# Editing a nanobody against an LpdD-like protein

The surface this nanobody covers combines parts of two helices, short stretches of strand and nearby loops. It offers hydrophobic side chains, charged groups and exposed backbone. The target is an LpdD-like chaperone-like domain-containing protein from Selenomonadales.

Target sequence: MLSTKITVGSQPYEITAAVTLCGKDVVVAIGGGQAPHVGAAALALPRMSLKNNGVISATASVLCVTGHKEDVITRDAALRMASKLNTTVLVSVGLHLDNATPEDIKRLQANFERLVDKIETWLIKNRG

Starting binder: EVQLVESGGGLVQAGGSLRLSCVASGIKLSDVNNAWYRQPPGNERDWVATIPDEITYYADSVKGRFTVSRDNAKNTLYLQMNSLEPEDTATYYCWDQFFDIWGQGTLVTVSS

The two are predicted to dock like this:
């Protein structure tokens, strides 16, 4: 199995992904801020869109850890990667900052989006 | 930097055949979801076929007449169109889902 580590941002907004290729399937663990953890996990499977519009879409199952709110970004990342790459994707995310302000959360979210872009780029270069 | 370039369009008689090509640069087509769409004159763009991997999907209107294929060595997507009808007259586009990039289109005109 081929694996890599991708990091975006700087403290306290640093976010890191551990990315593993399991054949064509993808496992990604994302953690960041001051204390990485697992707040949510999502398994996404690609499928042809039901709208007959030619787009590969995805469906996801989401597991949330009580007291954590990463479910939306975790699901969105899994769906996005599964559809764009037409493969099964498992993602876990845990992002934490003590006493995070709304601005702190925005910076983490921006870094998260950049990280997903870099994960996707690494995957298309290495999975074939 | 990513580019898709369609070619092979032209004028063809009803019942005829035509093969369209889409050459990609800046991306390996085998790594991404590829599709053909078409836009009839004065109408909206319609989906024709999608090839995300080894399985292909076709719009009902073209099933059995059109075949999509990919040559990975040439980084080229093909659309083989057989038994052409006047209703197939359109500008045909290839599309890459990963970058959401369209080609410039190639015009196919089917006459009686």
């Amino acid at each position: 199995m081929l694996s890599t580590k991708i990091t975006v941002g700087s403290q306290p907004y640093e976010i890191t992904a551990a990315v593993t290729l399991c054949g064509k399937d993808v496992v990604v663990a994302i953690g960041g801020g001051q204390a990485p953890h697992v707040g949510a996990a999502a398994l996404a499977l690609p499928r042809m869109s039901l709208k007959n519009n030619g787009v590969i879409s995805a469906t996801a199952s989401v597991l949330c850890v009580t007291g954590h709110k990463e479910d939306v970004i975790t699901r969105d990342a899994a769906l996005r990667m599964a559809s764009k790459l037409n493969t099964t994707v498992l993602v876990s995310v845990g992002l934490h900052l003590d006493n995070a302000t709304p601005e702190d959360i925005k910076r983490l979210q921006a870094n998260f989006e950049r990280l997903v872009d870099k994960i996707e780029t690494w995957l298309i270069k290495n999975r074939g | 930097e990513v580019q898709l370039v369609e070619s092979g369009g032209g004028l063809v008689q009803a019942g005829g055949s035509l093969r369209l090509s889409c050459v990609a640069s800046g991306i390996k087509l085998s790594d991404v979801n590829n599709a053909w769409y078409r836009q009839p004159p004065g109408n909206e763009r319609d989906w024709v076929a999608t090839i995300p991997d080894e399985i292909t999907y076709y719009a009902d209107s073209v099933k059995g007449r059109f075949t999509v294929s990919r040559d990975n060595a040439k980084n080229t997507l093909y659309l083989q169109m057989n038994s052409l009808e006047p209703e197939d007259t359109a500008t045909y586009y290839c599309w890459d889902q990963f970058f959401d990039i369209w080609g410039q289109g190639t015009l196919v005109t089917v006459s009686s």

Nothing here is measured in a lab: structures and outcomes alike are computed. Numbering runs sequentially along each chain, not by an antibody scheme. Each round edits the best design so far, called the baseline.

## 1. Pro52→Ala

Pro52→Ala in the binder improves predicted binding. In CDR2, proline packs against target Ile56 and Asn86, whereas alanine keeps only Ile56. Next door, binder Asp53 gains a salt bridge to target Lys24. Removing the rigid ring may let the loop settle differently. This design becomes the baseline.

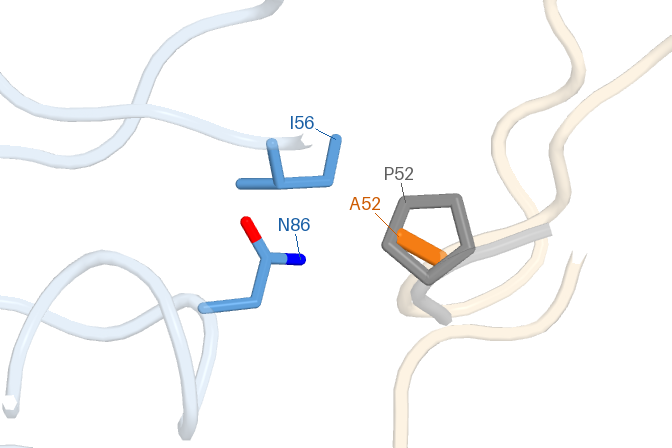
Pro52→Ala beside target Ile56 and Asn86, with the old side chain gray, the new one orange and target residues blue. Only one of the repeated predictions is pictured each time, with dashes for its possible hydrogen bonds; some don't hold up in repeat predictions, and the text doesn't count them.

## 2. Thr50→Leu + Tyr57→Met + Phe98→Gln

After Thr50→Leu + Tyr57→Met + Phe98→Gln, the binder is predicted to hold on far more loosely than the baseline. No reliable pose emerges, so only the old contacts can guide us.

In CDR2, Thr50 and Tyr57 rest on target Met48, and Thr50 also meets target Ile56 and hydrogen-bonds to the Gly54 backbone. In CDR3, Phe98 lies against target Lys84, Leu85, Glu120 and Ile124, with a backbone hydrogen bond to Lys84. Polar glutamine is probably a poor substitute for that ring, but any of the edits could contribute. The baseline stays.

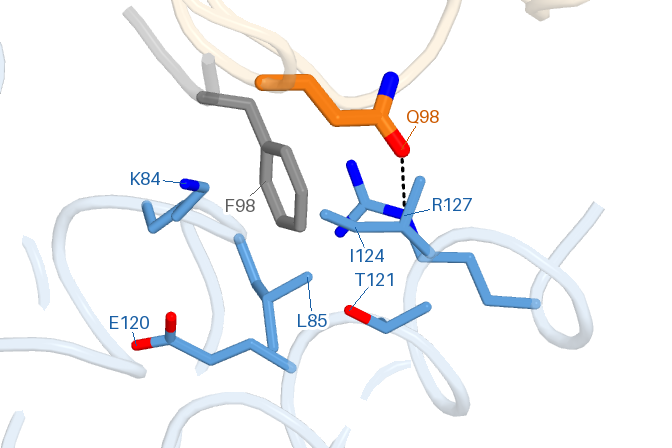
Phe98→Gln with target Lys84, Leu85, Glu120 and Ile124.

## 3. Ala35→Gly + Asp53→Glu + Phe98→Trp

With Ala35→Gly + Asp53→Glu + Phe98→Trp, predicted affinity worsens. Gly35 gives up a faint touch on target Gly54. Glu53 keeps the salt bridge to target Lys24, adds one to Arg127 and packs on Asn86.

Trp98 meets the same residues as phenylalanine but loses the backbone hydrogen bond, and binder Val32 slips off target Ile124. The larger ring may displace its surroundings, though it is not tested alone. The edits are dropped.

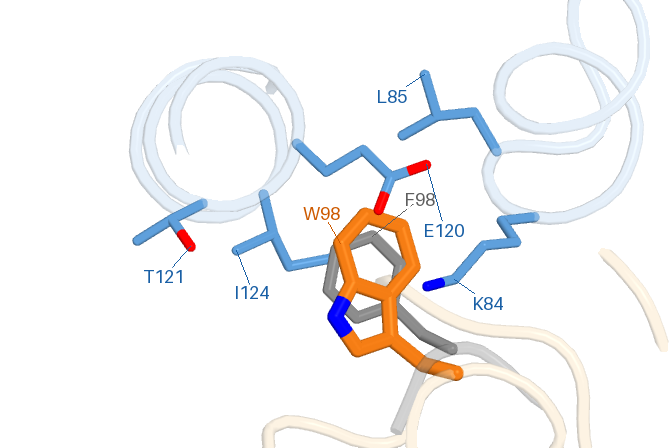
Phe98→Trp with target Lys84, Leu85, Glu120 and Ile124.

## 4. Ser30→Arg + Asp31→Leu + Asn33→Pro

Ser30→Arg + Asp31→Leu + Asn33→Pro is expected to make the binder more potent. All three sit in CDR1. Arg30 reaches the backbone of target Gly128, where serine has no lasting contact. Leu31 keeps aspartate's packing on target Ile124 and backbone hydrogen bond to Arg127, and now packs on Arg127 too. Pro33 stays on target Ile56, trading a hydrogen bond to the Ser83 backbone for packing on Asn86.

Nonpolar side chains plausibly suit the two isoleucines, but the credit belongs to the set, which becomes the baseline.

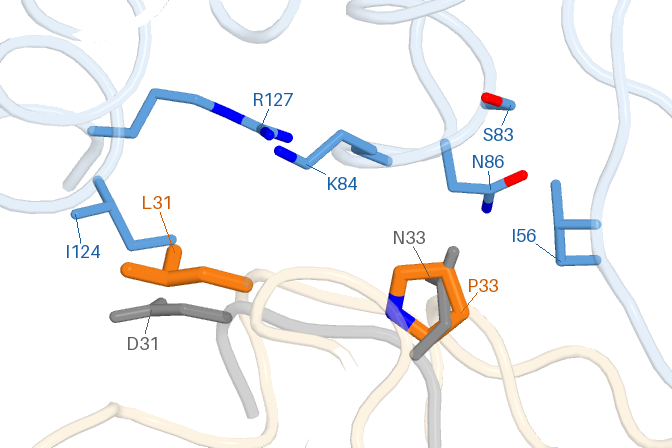
Asn33→Pro and Asp31→Leu with target Ile56, Ser83, Asn86, Ile124 and Arg127.

## 5. Tyr57→Phe

Tyr57→Phe leaves predicted binding about steady. Both rings pack against target Met48, so the hydroxyl appears to add little. The baseline keeps tyrosine.

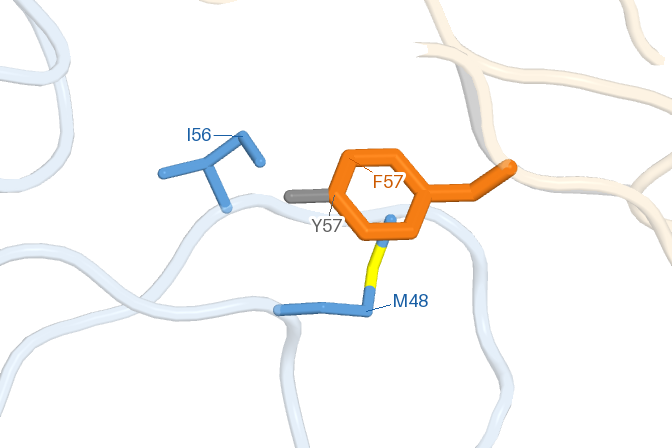
Tyr57→Phe beside target Met48 and Ile56.

## 6. Ile27→Arg + Lys28→Asn + Leu31→Tyr

After Ile27→Arg + Lys28→Asn + Leu31→Tyr, the modelled grip is looser than the baseline's. Ile27 packs on target Ile124, while Arg27 instead puts a positive charge near target Lys125. Asn28 loses a marginal contact with target Gly128, and binder Arg30 loses its hydrogen bond there. Tyr31 only grazes target Leu85 and Arg127, giving up leucine's packing and backbone hydrogen bond.

Lost cover over Ile124 and charge repulsion are both plausible causes. The baseline stands.

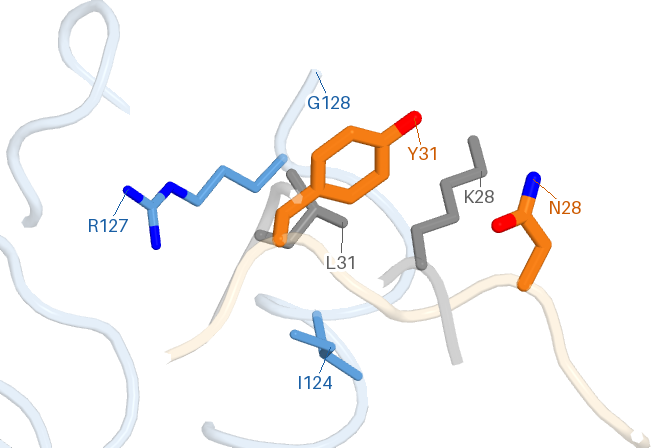
Leu31→Tyr and Lys28→Asn with target Ile124, Arg127 and Gly128.

## 7. Leu31→Ile + Asp53→Phe + Phe98→Tyr

With Leu31→Ile + Asp53→Phe + Phe98→Tyr, predicted affinity falls sharply. Ile31 keeps target Ile124 but lets go of Arg127. Phe53 packs on target Lys24 in place of the salt bridge. Tyr98 retains the ring's packing and hydrogen-bonds to target Glu120, yet loses the backbone bond to Lys84.

Binder Trp47 also gains packing on target Met48, and binder Ala52 a backbone hydrogen bond to target Asn86. These additions apparently cannot offset the losses, and the edits are discarded.

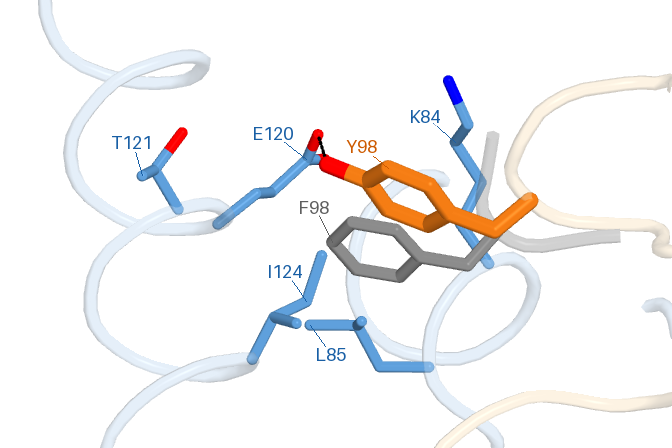
Phe98→Tyr with target Lys84, Leu85, Glu120 and Ile124.

## 8. Asp53→Gly + Tyr57→Leu + Phe98→Leu

Asp53→Gly + Tyr57→Leu + Phe98→Leu is expected to make the binder far less potent. Gly53 loses the salt bridge and just brushes target Asn86. Leu57 still meets target Met48, although binder Thr50 no longer does. Leu98 keeps target Lys84 and Ile124 but loses Leu85, Glu120 and the backbone hydrogen bond. This round alone cannot say which loss matters most. The baseline is unchanged.

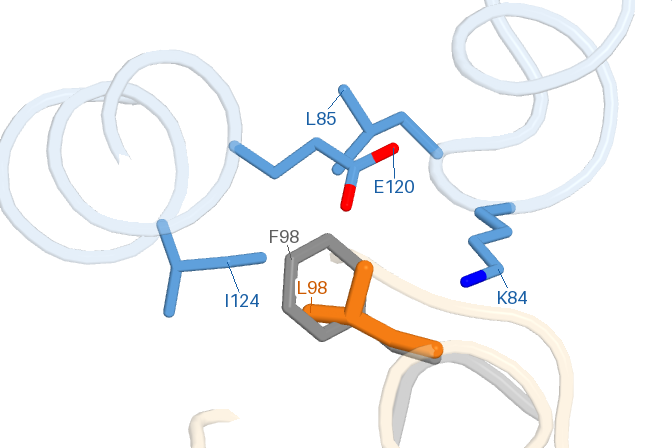
Phe98→Leu with target Lys84, Leu85, Glu120 and Ile124.

## 9. Ile27→Val + Pro33→Ala + Asp53→Gln

Ile27→Val + Pro33→Ala + Asp53→Gln worsens predicted binding. Val27 falls short of target Ile124. Ala33 loses target Asn86 and scarcely reaches Ile56, which binder Thr50 also leaves. Gln53 exchanges its salt bridge for hydrogen bonds to target Asn86 and the Leu85 backbone, plus packing on Asn86. Thinner packing on both isoleucines may outweigh those new bonds. Nothing is carried forward.

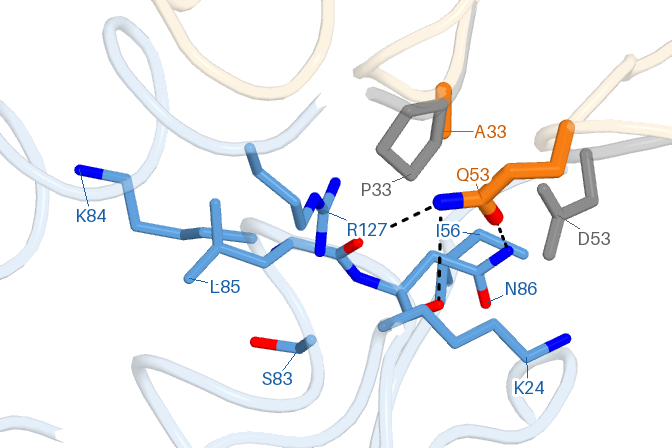
Asp53→Gln and Pro33→Ala with target Lys24, Ile56, Leu85 and Asn86.

## 10. Pro33→Leu + Thr50→Ser + Gln97→Phe

After Pro33→Leu + Thr50→Ser + Gln97→Phe, the predicted hold is far weaker, and the binder cannot be placed with confidence. All three original residues pack on target Ile56. Thr50 also hydrogen-bonds to the backbone of target Gly54, and Gln97, in CDR3, to those of target Ile56 and Ser83. Phenylalanine's side chain cannot make such bonds, and two bulkier residues may crowd the site. The baseline stays.

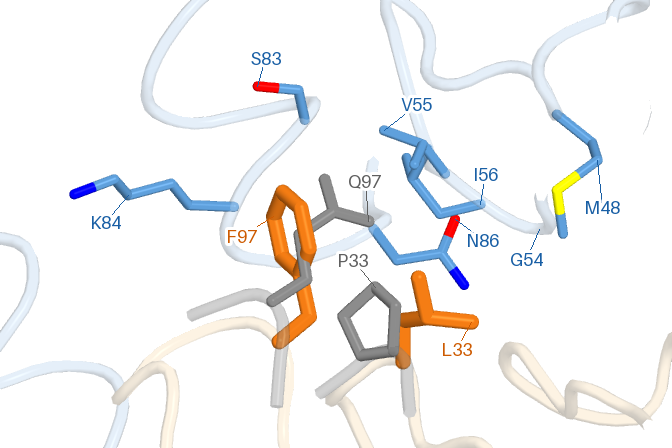
Gln97→Phe and Pro33→Leu with target Val55, Ile56, Ser83 and Asn86.

## 11. Arg30→Val + Pro33→Arg + Ala52→Val

With Arg30→Val + Pro33→Arg + Ala52→Val, predicted affinity drops steeply, again without a trustworthy pose. Valine cannot reproduce Arg30's side-chain hydrogen bonding near target Gly128. Pro33 and Ala52 both fit against target Ile56 and Asn86, where a long, charged arginine and a branched valine may lack room. The edits are dropped.

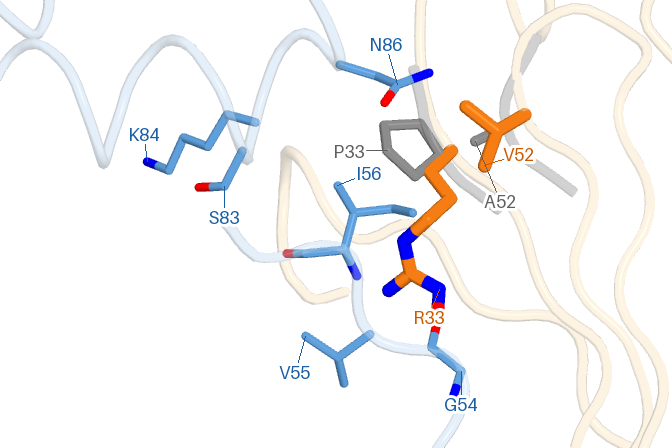
Pro33→Arg and Ala52→Val with target Ile56, Lys84 and Asn86.

## 12. Asn34→Val + Glu54→Asp + Phe99→Ser

Asn34→Val + Glu54→Asp + Phe99→Ser is expected to make the binder more potent. These positions, one in each CDR, make no stable target contact in either the baseline or the variant. Binder Pro33 gains packing on target Lys84, while binder Thr50 loses target Ile56. The contacts do not explain the gain, which may come from changes in loop shape. This is the new baseline.

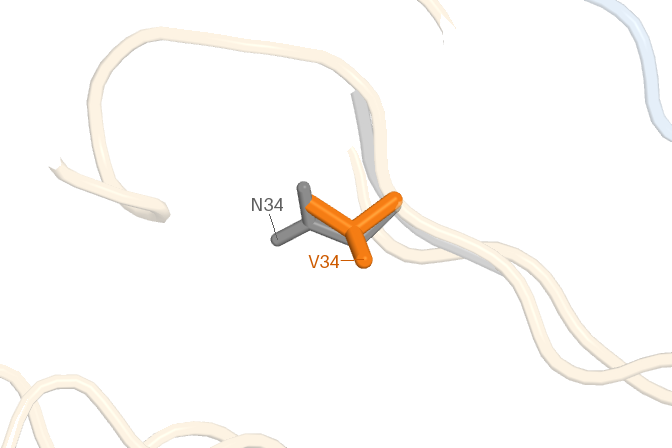
Asn34→Val, with no target residue close enough to be drawn.

## 13. Gln97→Phe

Gln97→Phe on its own greatly worsens predicted binding. The ring packs on target Val55 and Ile56 but forfeits glutamine's hydrogen bond to the Ile56 backbone. Binder Trp95 loses target Val55, and binder Pro33 loses target Lys84.

Even beside hydrophobic side chains, exposed backbone seems to need a polar partner, and the ring may also push its neighbours aside. This edit could account for much of round 10's loss. Glutamine stays.

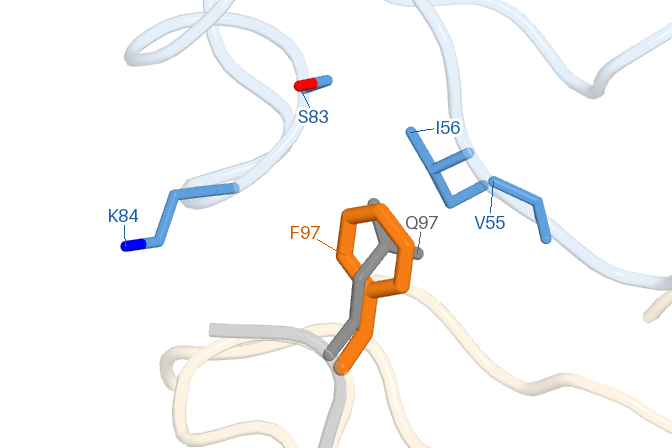
Gln97→Phe with target Val55, Ile56, Ser83 and Lys84.

## 14. Arg30→Ser

After Arg30→Ser, the binder is predicted to hold on about as tightly as the baseline. The hydrogen bond to target Gly128 disappears at little apparent cost. This suggests that round 4's gain owes more to Leu31, Pro33 or both. The baseline keeps arginine.

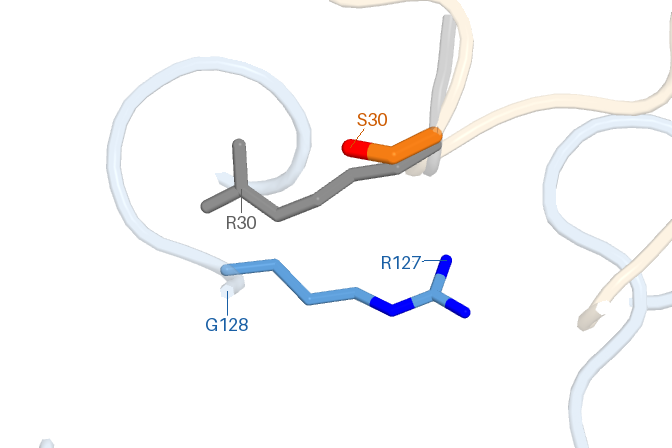
Arg30→Ser near target Arg127 and Gly128.

## 15. Asp53→Gly

With Asp53→Gly, predicted affinity is roughly maintained. The salt bridge to target Lys24 gives way to a glancing contact with Asn86. Binder Thr50 regains target Ile56, and binder Pro33 leaves target Lys84.

The salt bridge looks dispensable, perhaps because water solvates the separated charges well. It is therefore a doubtful explanation for round 1's gain or round 8's loss. The baseline keeps aspartate.

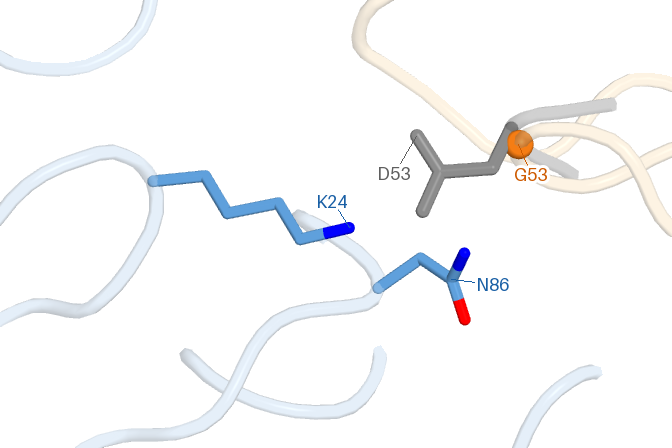
Asp53→Gly with target Lys24 and Asn86.

## 16. Phe98→Leu

Phe98→Leu is expected to make the binder far less potent. Leucine packs on target Lys84, Leu85 and Ile124 but loses Glu120 and the backbone hydrogen bond to Lys84. Binder Leu31 also comes off target Ile124.

Hydrophobicity alone seems insufficient: phenylalanine's flat ring may span the two helices while positioning its own backbone. This edit could explain much of round 8's loss, and it is not kept.

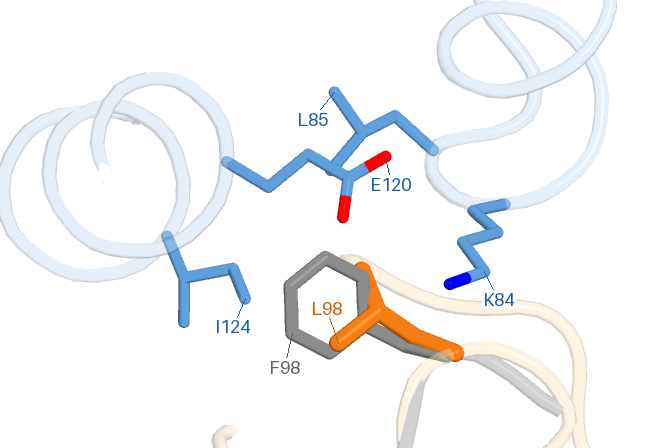
Phe98→Leu with target Lys84, Leu85, Glu120 and Ile124.

## The resulting design

The best design is the baseline from round 12, with a confidently modelled interface and far better predicted binding than the start. It carries Ser30→Arg + Asp31→Leu + Asn33→Pro + Asn34→Val + Pro52→Ala + Glu54→Asp + Phe99→Ser.

Final binder: EVQLVESGGGLVQAGGSLRLSCVASGIKLRLVPVAWYRQPPGNERDWVATIADDITYYADSVKGRFTVSRDNAKNTLYLQMNSLEPEDTATYYCWDQFSDIWGQGTLVTVSS

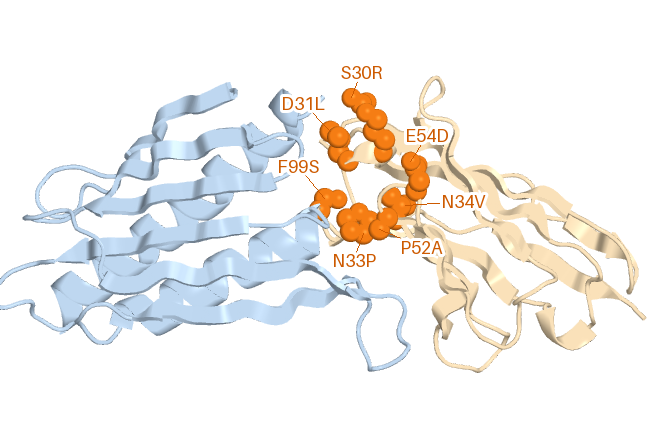
The final complex, with the target pale blue, the binder pale orange and side chains that differ from the start as orange spheres.

## What this target wants

The predictions most clearly favor two CDR3 residues, each tested alone. Binder Phe98 packs against target Lys84, Leu85, Glu120 and Ile124 and bonds through its backbone to Lys84. Binder Gln97 supplies a polar partner for the backbone of target Ile56.

Around them, the predictions favor nonpolar packing, with binder Ile27 and Leu31 on target Ile124 and compact Pro33 and Ala52 on target Ile56. Of these, only Ala52 is isolated by a single edit. Either tyrosine or phenylalanine at binder position 57 suits target Met48. Binder Thr50 and the unedited Tyr37, Trp47 and Trp95 hold the target's Asn52–Val55 loop, though their individual worth is unknown.

The predictions argue against leucine at binder position 98 and phenylalanine at 97. From combined edits, they more tentatively disfavor other replacements at 98, shrinking or enlarging Pro33, and placing positive charge near target Lys125. The peripheral polar contacts of binder Arg30 and Asp53 can each be removed with little predicted change, so they do not justify sacrificing central packing or backbone hydrogen bonds.